# Reading a minibinder interface, mutant by mutant

The target is an archaeal NIF system FeS cluster assembly NifU C-terminal domain-containing protein.

Target sequence: MSDDDLVSKYAAEALESMKIEAKKRIEDVTDEVEEKRLQSLSLLKIVDSDDIVPALLSRLNEVRAALDGHGGGIELTSYEIVDSSNKTLNIVLDLTGACLSCGAAPGTLEGVKSDLESDDEISSVKFSSALLDTFDDLGREFILAHGKVEFVD

Starting minibinder, our first template: SRKEARRSEALGILMLFHALALIFPDAEENERRFLEYFRLQGPVLLQLLEEGGFEPETARRFLESFYRQMIREVERRIREQRRRRQ

Predicted starting complex, target first:
């Protein structure tokens, strides 16, 4: 096995370990019964209630581990109901806390958008443009070049 | 597209690094292990970002900035942990 093969093997093992630890973190900070209750709620029906942020969080996969409630979370900044053949939500989120200070925001924002848009009641997830002010110039350049995450005023 | 998939894969790994910083508020012993995860993933991240269409110098500079920020966060949490230990 070459040195390059060993590095690849160790990197794959480290990635799997990281996923396991992230899942353990989510399990440590959540109640399975409450999570299932939140996941069963209609976002359209509860969008104005105190359950909306917990319900959004309950639909997140691994990215939820990055939104630790002590240092990071989400806020629903605004929403719009799209009244077509099926009612859905267009939502605008802000991220709060220390998760933005670590420079991990591009992956965090994409993960939140992807996980939430997989819900049948959500048509689009966008982010407050105020979040761009929290990045340094290099981070801002990188996230804007990514192209998948959209910002609104 | 394949470029989008590579970019998303790289960004997912970066998100996991951030999650681990929140999970390992442990003693200095665990700092070494935590940082070893970051070291092992670096070459893979550079390859994924380049295949995702990012200019190599921009990808390298971004990853260096990310690693520096992550190191600062880990050290901050260790200092906070030490203050709480009395």
């Amino acid at each position: 096995m070459s040195d390059d093969d060993l590095v690849s093997k160790y990197a794959a093992e480290a990635l799997e370990s990281m996923k396991i630890e992230a899942k353990k973190r989510i399990e440590d900070v959540t109640d399975e019964v409450e999570e299932k209750r939140l996941q069963s709620l209609s976002l359209l029906k509860i969008v104005d209630s105190d359950d909306i942020v917990p319900a959004l969080l309950s639909r997140l996969n691994e990215v939820r581990a990055a939104l630790d409630g002590h240092g990071g979370g989400i806020e629903l900044t605004s929403y719009e109901i799209v009244d077509s053949s099926n009612k859905t939500l267009n939502i605008v989120l802000d991220l709060t806390g220390a998760c933005l200070s670590c420079g991990a925001a591009p992956g965090t924002l994409e993960g939140v958008k992807s996980d939430l848009e997989s819900d049948d009641e959500i048509s689009s997830v966008k982010f407050s443009s105020a979040l761009l002010d929290t990045f340094d110039d290099l981070g801002r350049e990188f996230i804007l070049a990514h192209g998948k995450v959209e910002f609104v005023d | 597209s394949r470029k989008e998939a590579r970019r998303s894969e790289a960004l997912g790994i970066l998100m996991l690094f951030h999650a681990l910083a929140l999970i390992f508020p442990d003693a200095e012993e665990n700092e070494r292990r935590f940082l070893e995860y970051f070291r092992l993933q670096g070459p893979v991240l550079l390859q994924l970002l380049e295949e995702g269409g990012f200019e190599p110098e921009t990808a390298r500079r971004f990853l260096e900035s990310f690693y520096r920020q992550m190191i600062r966060e880990v050290e901050r949490r260790i200092r906070e942990q030490r203050r709480r230990r009395q």

Every structure and binding change here is a computed prediction, not a measurement.

## 1. S8Y

Binder S8, in helix 1, hydrogen-bonds to target E110 and K148. What is the verdict on S8Y?

Result: Unfavourable; predicted binding goes down, so the template stays. The mutant has no reliable pose. Perhaps tyrosine is too bulky for this polar spot.

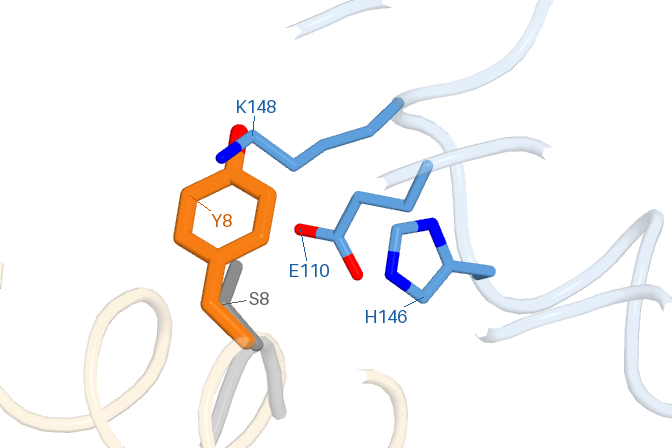
S8Y overlaid on the template's pose, with the old side chain gray, the new one orange, and target E110, H146 and K148 blue. In every panel, a dashed line is a polar contact in that particular model; the discussion ignores those that don't recur across predictions.

## 2. L49A

In helix 2, binder L49 rests against target F142. How does L49A affect recognition?

Result: Predicted recognition suffers. No trustworthy pose emerges, but alanine is probably too short to cover the aromatic ring.

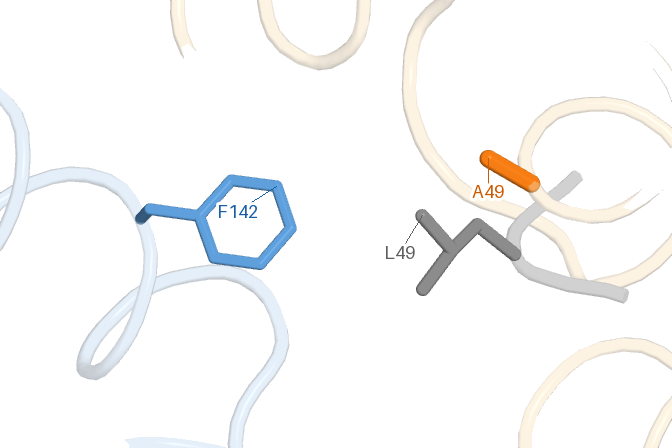
L49A beside target F142.

## 3. T58F

Binder T58, in helix 3, makes no consistent target contact. Does T58F leave binding intact?

Result: Yes, and predicted binding improves, making this the template. F58 reaches target L138, E141 and F142, likely burying hydrophobic surface that threonine cannot. Elsewhere, binder E4 and R7 gain salt bridges, while S8 loses its bond to target E110.

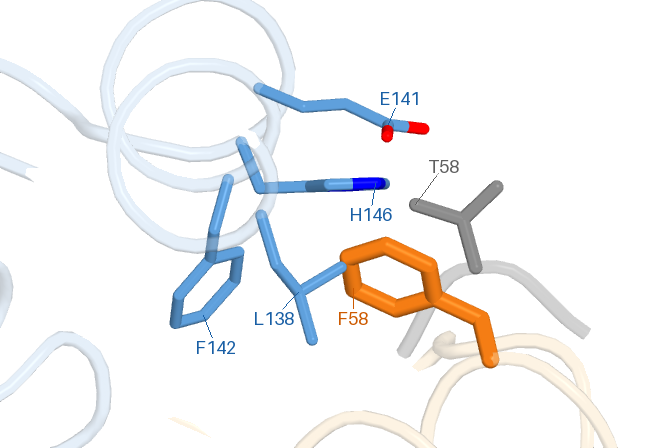
T58F with target L138, E141, F142 and H146.

## 4. F54V and Q69E

Binder loop residue F54 touches target F142 and H146, while Q69 in helix 3 hydrogen-bonds to target D136 and the C102 backbone. Do F54V and Q69E improve complementarity?

Result: Yes, modelled binding improves, and both mutations join the template. The smaller V54 keeps both partners; E69 still touches C102 but loses the hydrogen bonds. These contacts do not explain the gain, and neither mutation is tested alone.

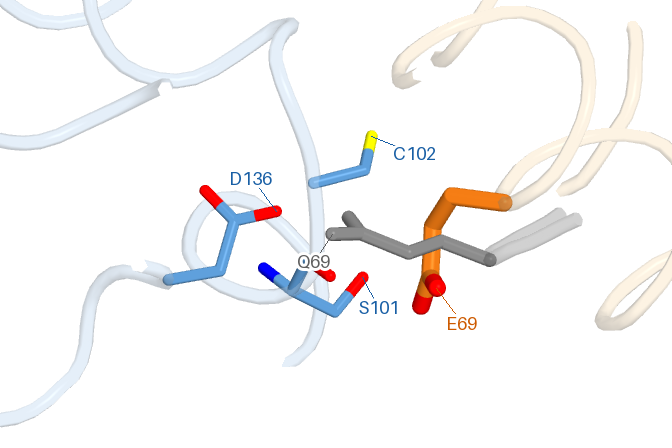
Q69E with target S101, C102 and D136.

## 5. F17Y, Y37F and E69K

Binder F17 (helix 1) meets target M18, Y37 (helix 2) meets target A14 and M18, and E69 meets target C102. How do F17Y, Y37F and E69K rate?

Result: Unfavourably; expected binding falls. K69 forms a salt bridge with target D136, but Y17 only grazes M18 and F37 loses steady contact. The lost packing may outweigh the new charge pair.

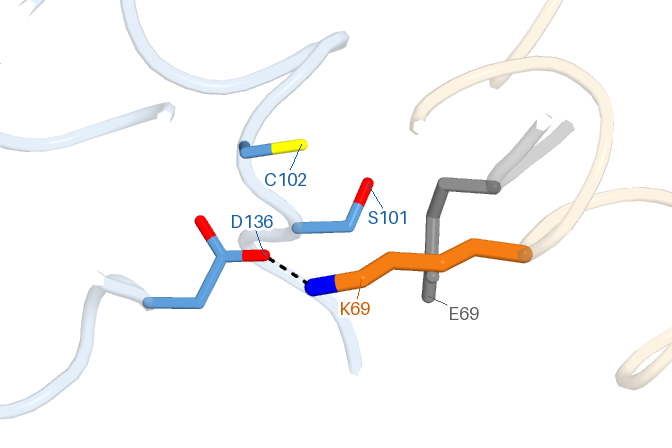
E69K with target S101, C102 and D136.

## 6. F62L

Binder F62, in helix 3, lies against target G103, P106 and F142. What does F62L do to recognition?

Result: Predicted recognition suffers badly. L62 touches target L138 and F142 but no longer G103 or P106, suggesting that the ring spans a gap leucine cannot.

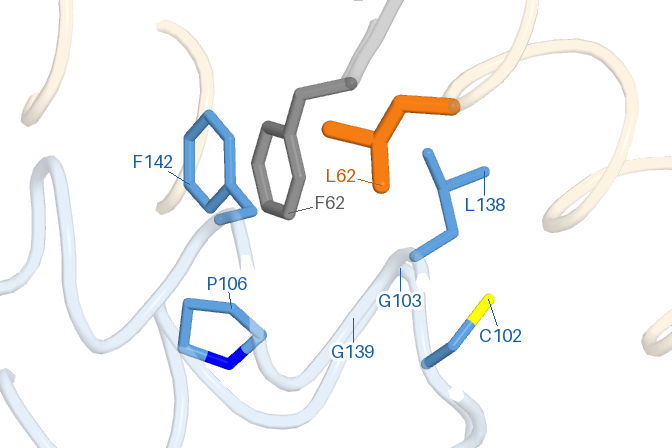
F62L among target C102, G103, P106, L138, G139 and F142.

## 7. L20F, L40H and R61Y

Binder L20 (helix 1) nestles against target M18, E21 and A22. L40 (helix 2) and R61 (helix 3) just brush target A11 and L138, respectively. Does binding survive L20F, L40H and R61Y intact?

Result: No, predicted binding is severely impaired, with no dependable pose. Crowding at position 20 is one possibility, though any of the three could be responsible.

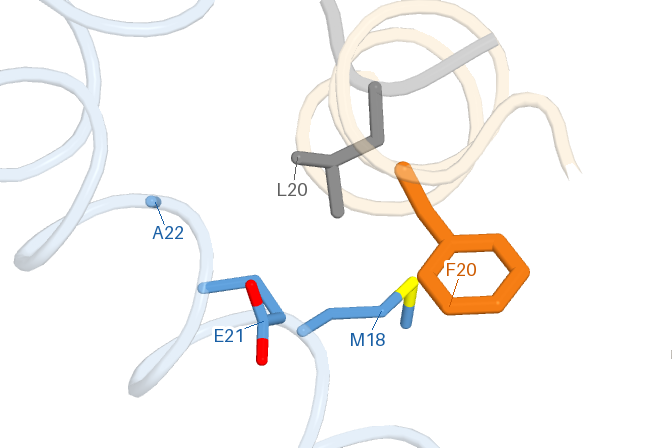
L20F with target M18, E21 and A22.

## 8. F17D, H18N and R61G

In helix 1, binder F17 contacts target M18, and H18 contacts target C102 and A104. Binder R61 skims target L138. Do F17D, H18N and R61G improve the fit?

Result: No, computed binding worsens greatly, and the pose is uncertain. Aspartate is a poor partner for methionine and glycine can destabilise a helix, so several causes are plausible.

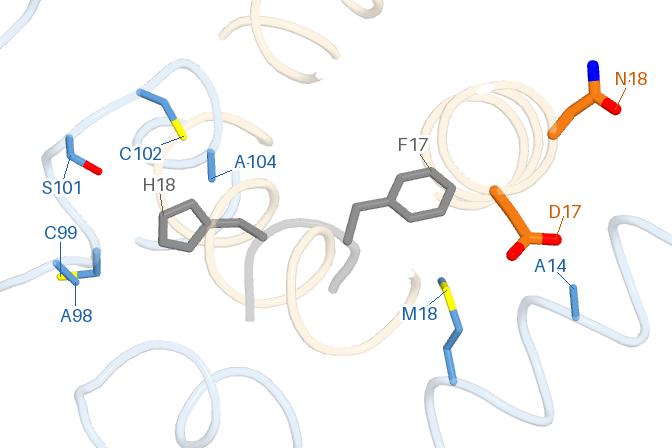
H18N and F17D overlaid on the template's pose, with target A14, M18, A98, C99, S101, C102 and A104.

## 9. E4D, G53N and F62W

Binder E4 (helix 1) touches target K148, loop residue G53 grazes target H146, and F62 spans target G103, P106 and F142. What is the verdict on E4D, G53N and F62W?

Result: Strongly unfavourable; predicted binding plunges, and the binder cannot be placed reliably. Tryptophan may overfill the space at 62, but its effect is not isolated.

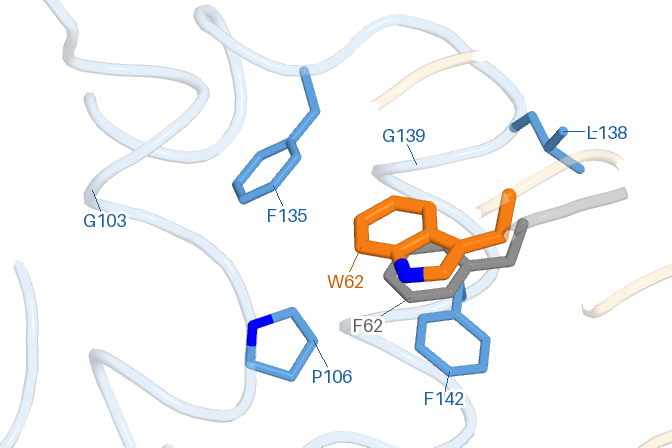
F62W among target G103, P106, F135, L138, G139 and F142.

## 10. F58S and F66Y

In helix 3, binder F58 covers target L138, E141, F142 and H146, and F66 covers target C102, G103 and A104. How does recognition respond to F58S and F66Y?

Result: Modelled recognition suffers greatly. S58 has no lasting contact, and Y66 keeps only G103. This fits the earlier benefit of a ring at 58, although F66Y may contribute.

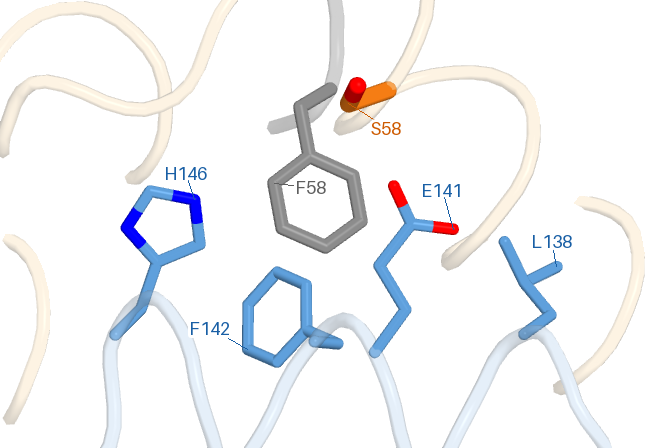
F58S with target L138, E141, F142 and H146.

## 11. F17L, E69Q and M70N

Binder F17 touches target M18 and E69 touches target C102, while M70 in helix 3 has no regular target partner. Do F17L, E69Q and M70N preserve binding?

Result: Yes, and predicted binding improves greatly; this becomes the template. L17 keeps M18, the restored Q69 hydrogen-bonds to target D136, and N70 bonds to the C102 backbone. Binder H18 also gains a hydrogen bond to target H70. Neutral amides seem to suit these target loops, but the credit belongs to the set.

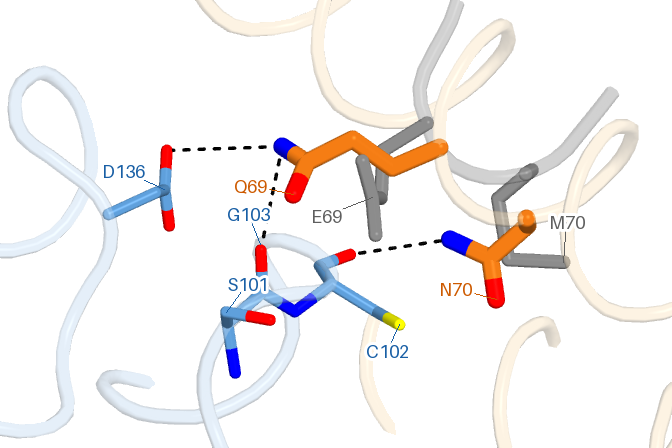
E69Q and M70N with target S101, C102, G103 and D136.

## 12. L11V, I13V and Q41I

In helix 1, binder L11 contacts target P106, G107, E110 and F142, and I13 contacts target L15. Binder Q41 (helix 2) touches target M18 and hydrogen-bonds to the A11 backbone. Do L11V, I13V and Q41I improve complementarity?

Result: No, expected binding worsens. V13 keeps L15, but V11 loses E110, and I41 sits against target A14 and M18 without the hydrogen bond. Shorter reach and the missing amide could both matter.

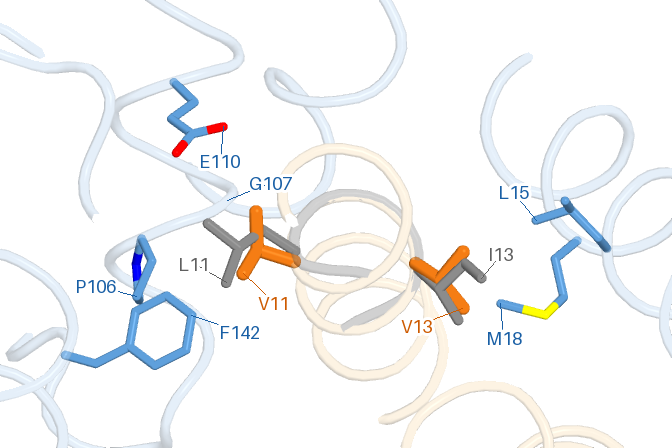
L11V and I13V with target L15, M18, P106, G107, E110 and F142.

## 13. Y37R

Binder Y37 lies along target A14, S17, M18 and E21, hydrogen-bonding to the last. How should we judge Y37R?

Result: Unfavourably; computed binding drops. R37 keeps M18 and forms a salt bridge with E21, but leaves A14 and S17. A charge pair apparently cannot replace the ring's broad coverage.

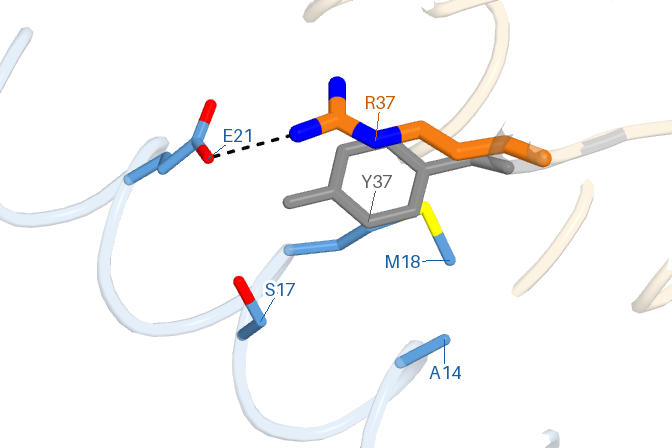
Y37R with target A14, S17, M18 and E21.

## 14. M15W

Binder M15, in helix 1, fits among target E62, V63, A66 and G107. What does M15W mean for recognition?

Result: Predicted recognition suffers badly. W15 loses A66 while keeping the others. A rigid double ring probably fits here less well than a flexible chain.

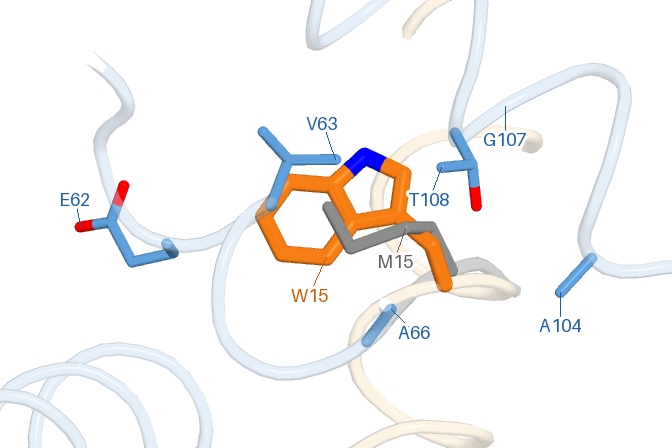
M15W among target E62, V63, A66, A104, G107 and T108.

## 15. L16H and N70W

Binder L16 (helix 1) leans on target K19 and E62, and N70 bonds to the target's C102 backbone. Do L16H and N70W leave binding intact?

Result: No, modelled binding is greatly impaired. H16 keeps its partners and adds target M18, whereas W70 makes no stable contact. The lost backbone bond is a plausible cause, though histidine may also fit poorly.

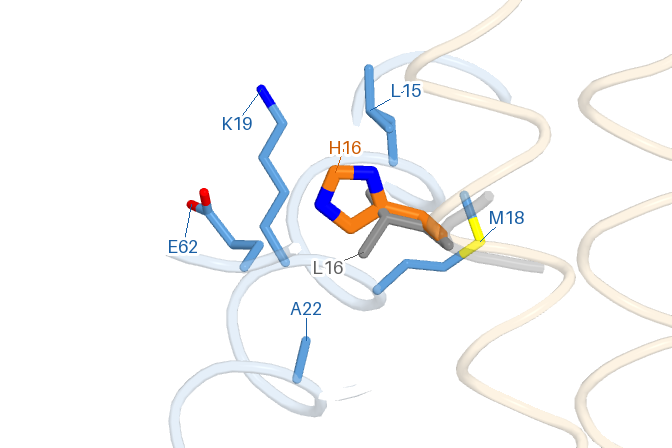
L16H with target L15, M18, K19, A22 and E62.

## 16. L11Y, I23R and F58N

Binder L11 and F58 both contact target F142 and nearby residues. Binder loop residue I23 touches target R25 and A65, bonding to R25 through its own backbone. Do L11Y, I23R and F58N make a better match?

Result: No, predicted binding worsens sharply, leaving no credible pose. Putting polar groups at three hydrophobic contacts likely costs too much packing.

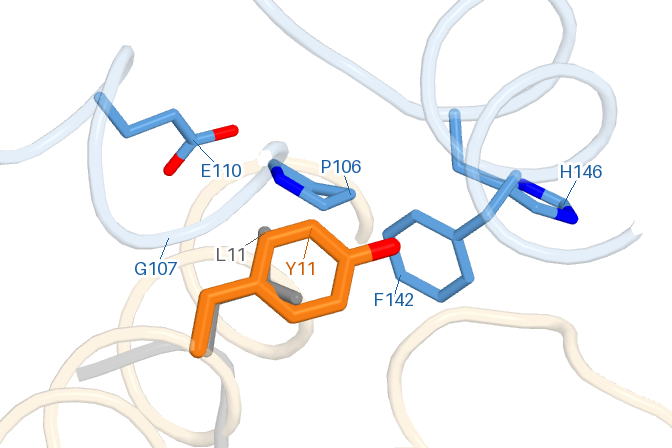
L11Y overlaid on the template's pose, with target P106, G107, E110, F142 and H146.

## 17. M15Q and L17H

Binder M15 sits among target E62, V63, A66 and G107, and L17 touches target M18. What verdict do M15Q and L17H earn?

Result: Strongly unfavourable; expected binding falls steeply. H17 keeps M18, while Q15 bonds to the E62 backbone but, like tryptophan, loses A66. Both sites may prefer nonpolar side chains.

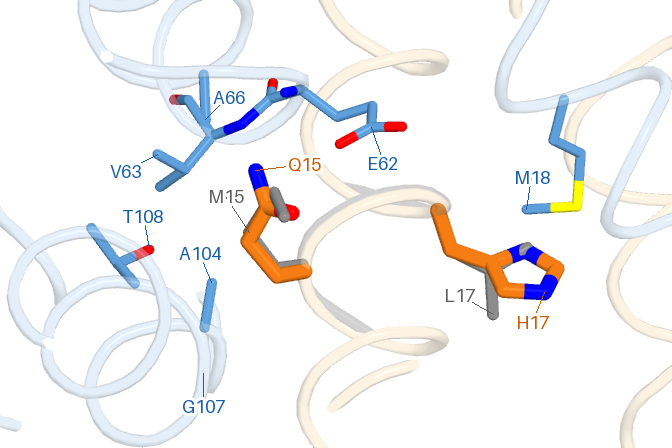
M15Q and L17H with target M18, E62, V63, A66, A104, G107 and T108.

## 18. L11N, H18W and L20F

Binder L11 contacts target P106, G107, E110 and F142; H18 meets target H70, C102 and A104; and L20 meets target M18, E21 and A22. How do L11N, H18W and L20F affect recognition?

Result: Computed recognition suffers greatly. W18 reaches more of the target and N11 hydrogen-bonds to E110, but N11 loses P106 and F20 loses A22. The added contacts may not make up for two well-fitting leucines.

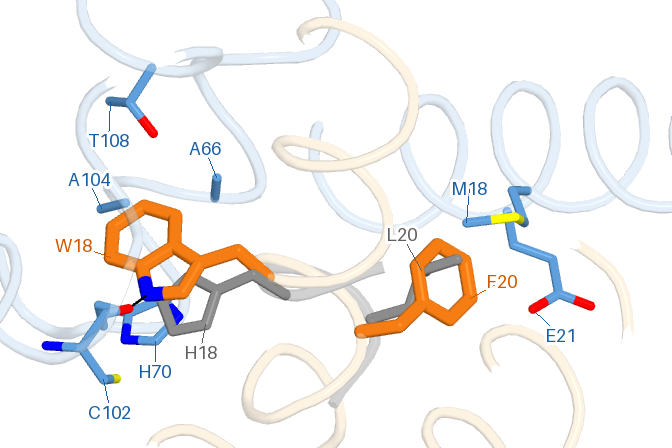
H18W and L20F with target M18, E21, A66, H70, C102, A104 and T108.

## 19. R7H and L40T

Binder R7 (helix 1) touches target H146 and bonds to its backbone, while L40 contacts target A14. Does binding hold up with R7H and L40T?

Result: No, predicted binding is impaired. H7 keeps the bond and adds target K148, but T40 falls out of steady contact, perhaps because threonine is too short.

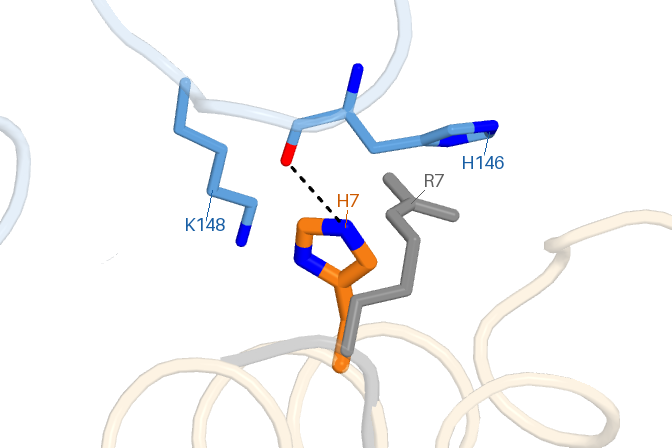
R7H with target H146 and K148, the template overlaid on the mutant's pose.

## What this target wants

The best design overall is mutant 11, predicted to bind far better than the start. It carries F17L, F54V, T58F and M70N, with position 69 back at glutamine.

Final sequence: SRKEARRSEALGILMLLHALALIFPDAEENERRFLEYFRLQGPVLLQLLEEGGVEPEFARRFLESFYRQNIREVERRIREQRRRRQ

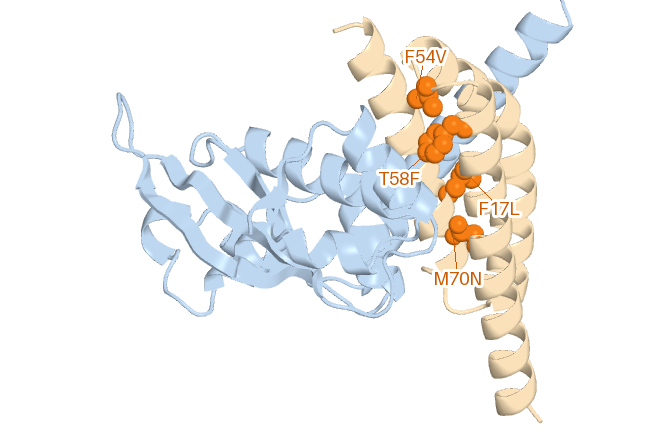
The final complex, with the target pale blue, the binder pale orange and side chains that differ from the start as orange spheres.

The predictions favour hydrophobic cover around target F142. Single mutations support phenylalanine at binder positions 58 and 62 and leucine at 49. They also favour a small polar S8 near target E110, a flexible nonpolar M15 against target V63 and A66, and an aromatic Y37 along the target helix bearing M18.

Evidence from combined mutations is less direct. It favours leucines at binder positions 11, 16, 17, 20 and 40, and neutral amides at 41, 69 and 70, which hydrogen-bond to the target's A11 backbone, D136 and C102 backbone, respectively.

The predictions argue against bulky rings at binder positions 8 and 15, smaller side chains around target F142, and giving up close packing for an extra salt bridge or hydrogen bond.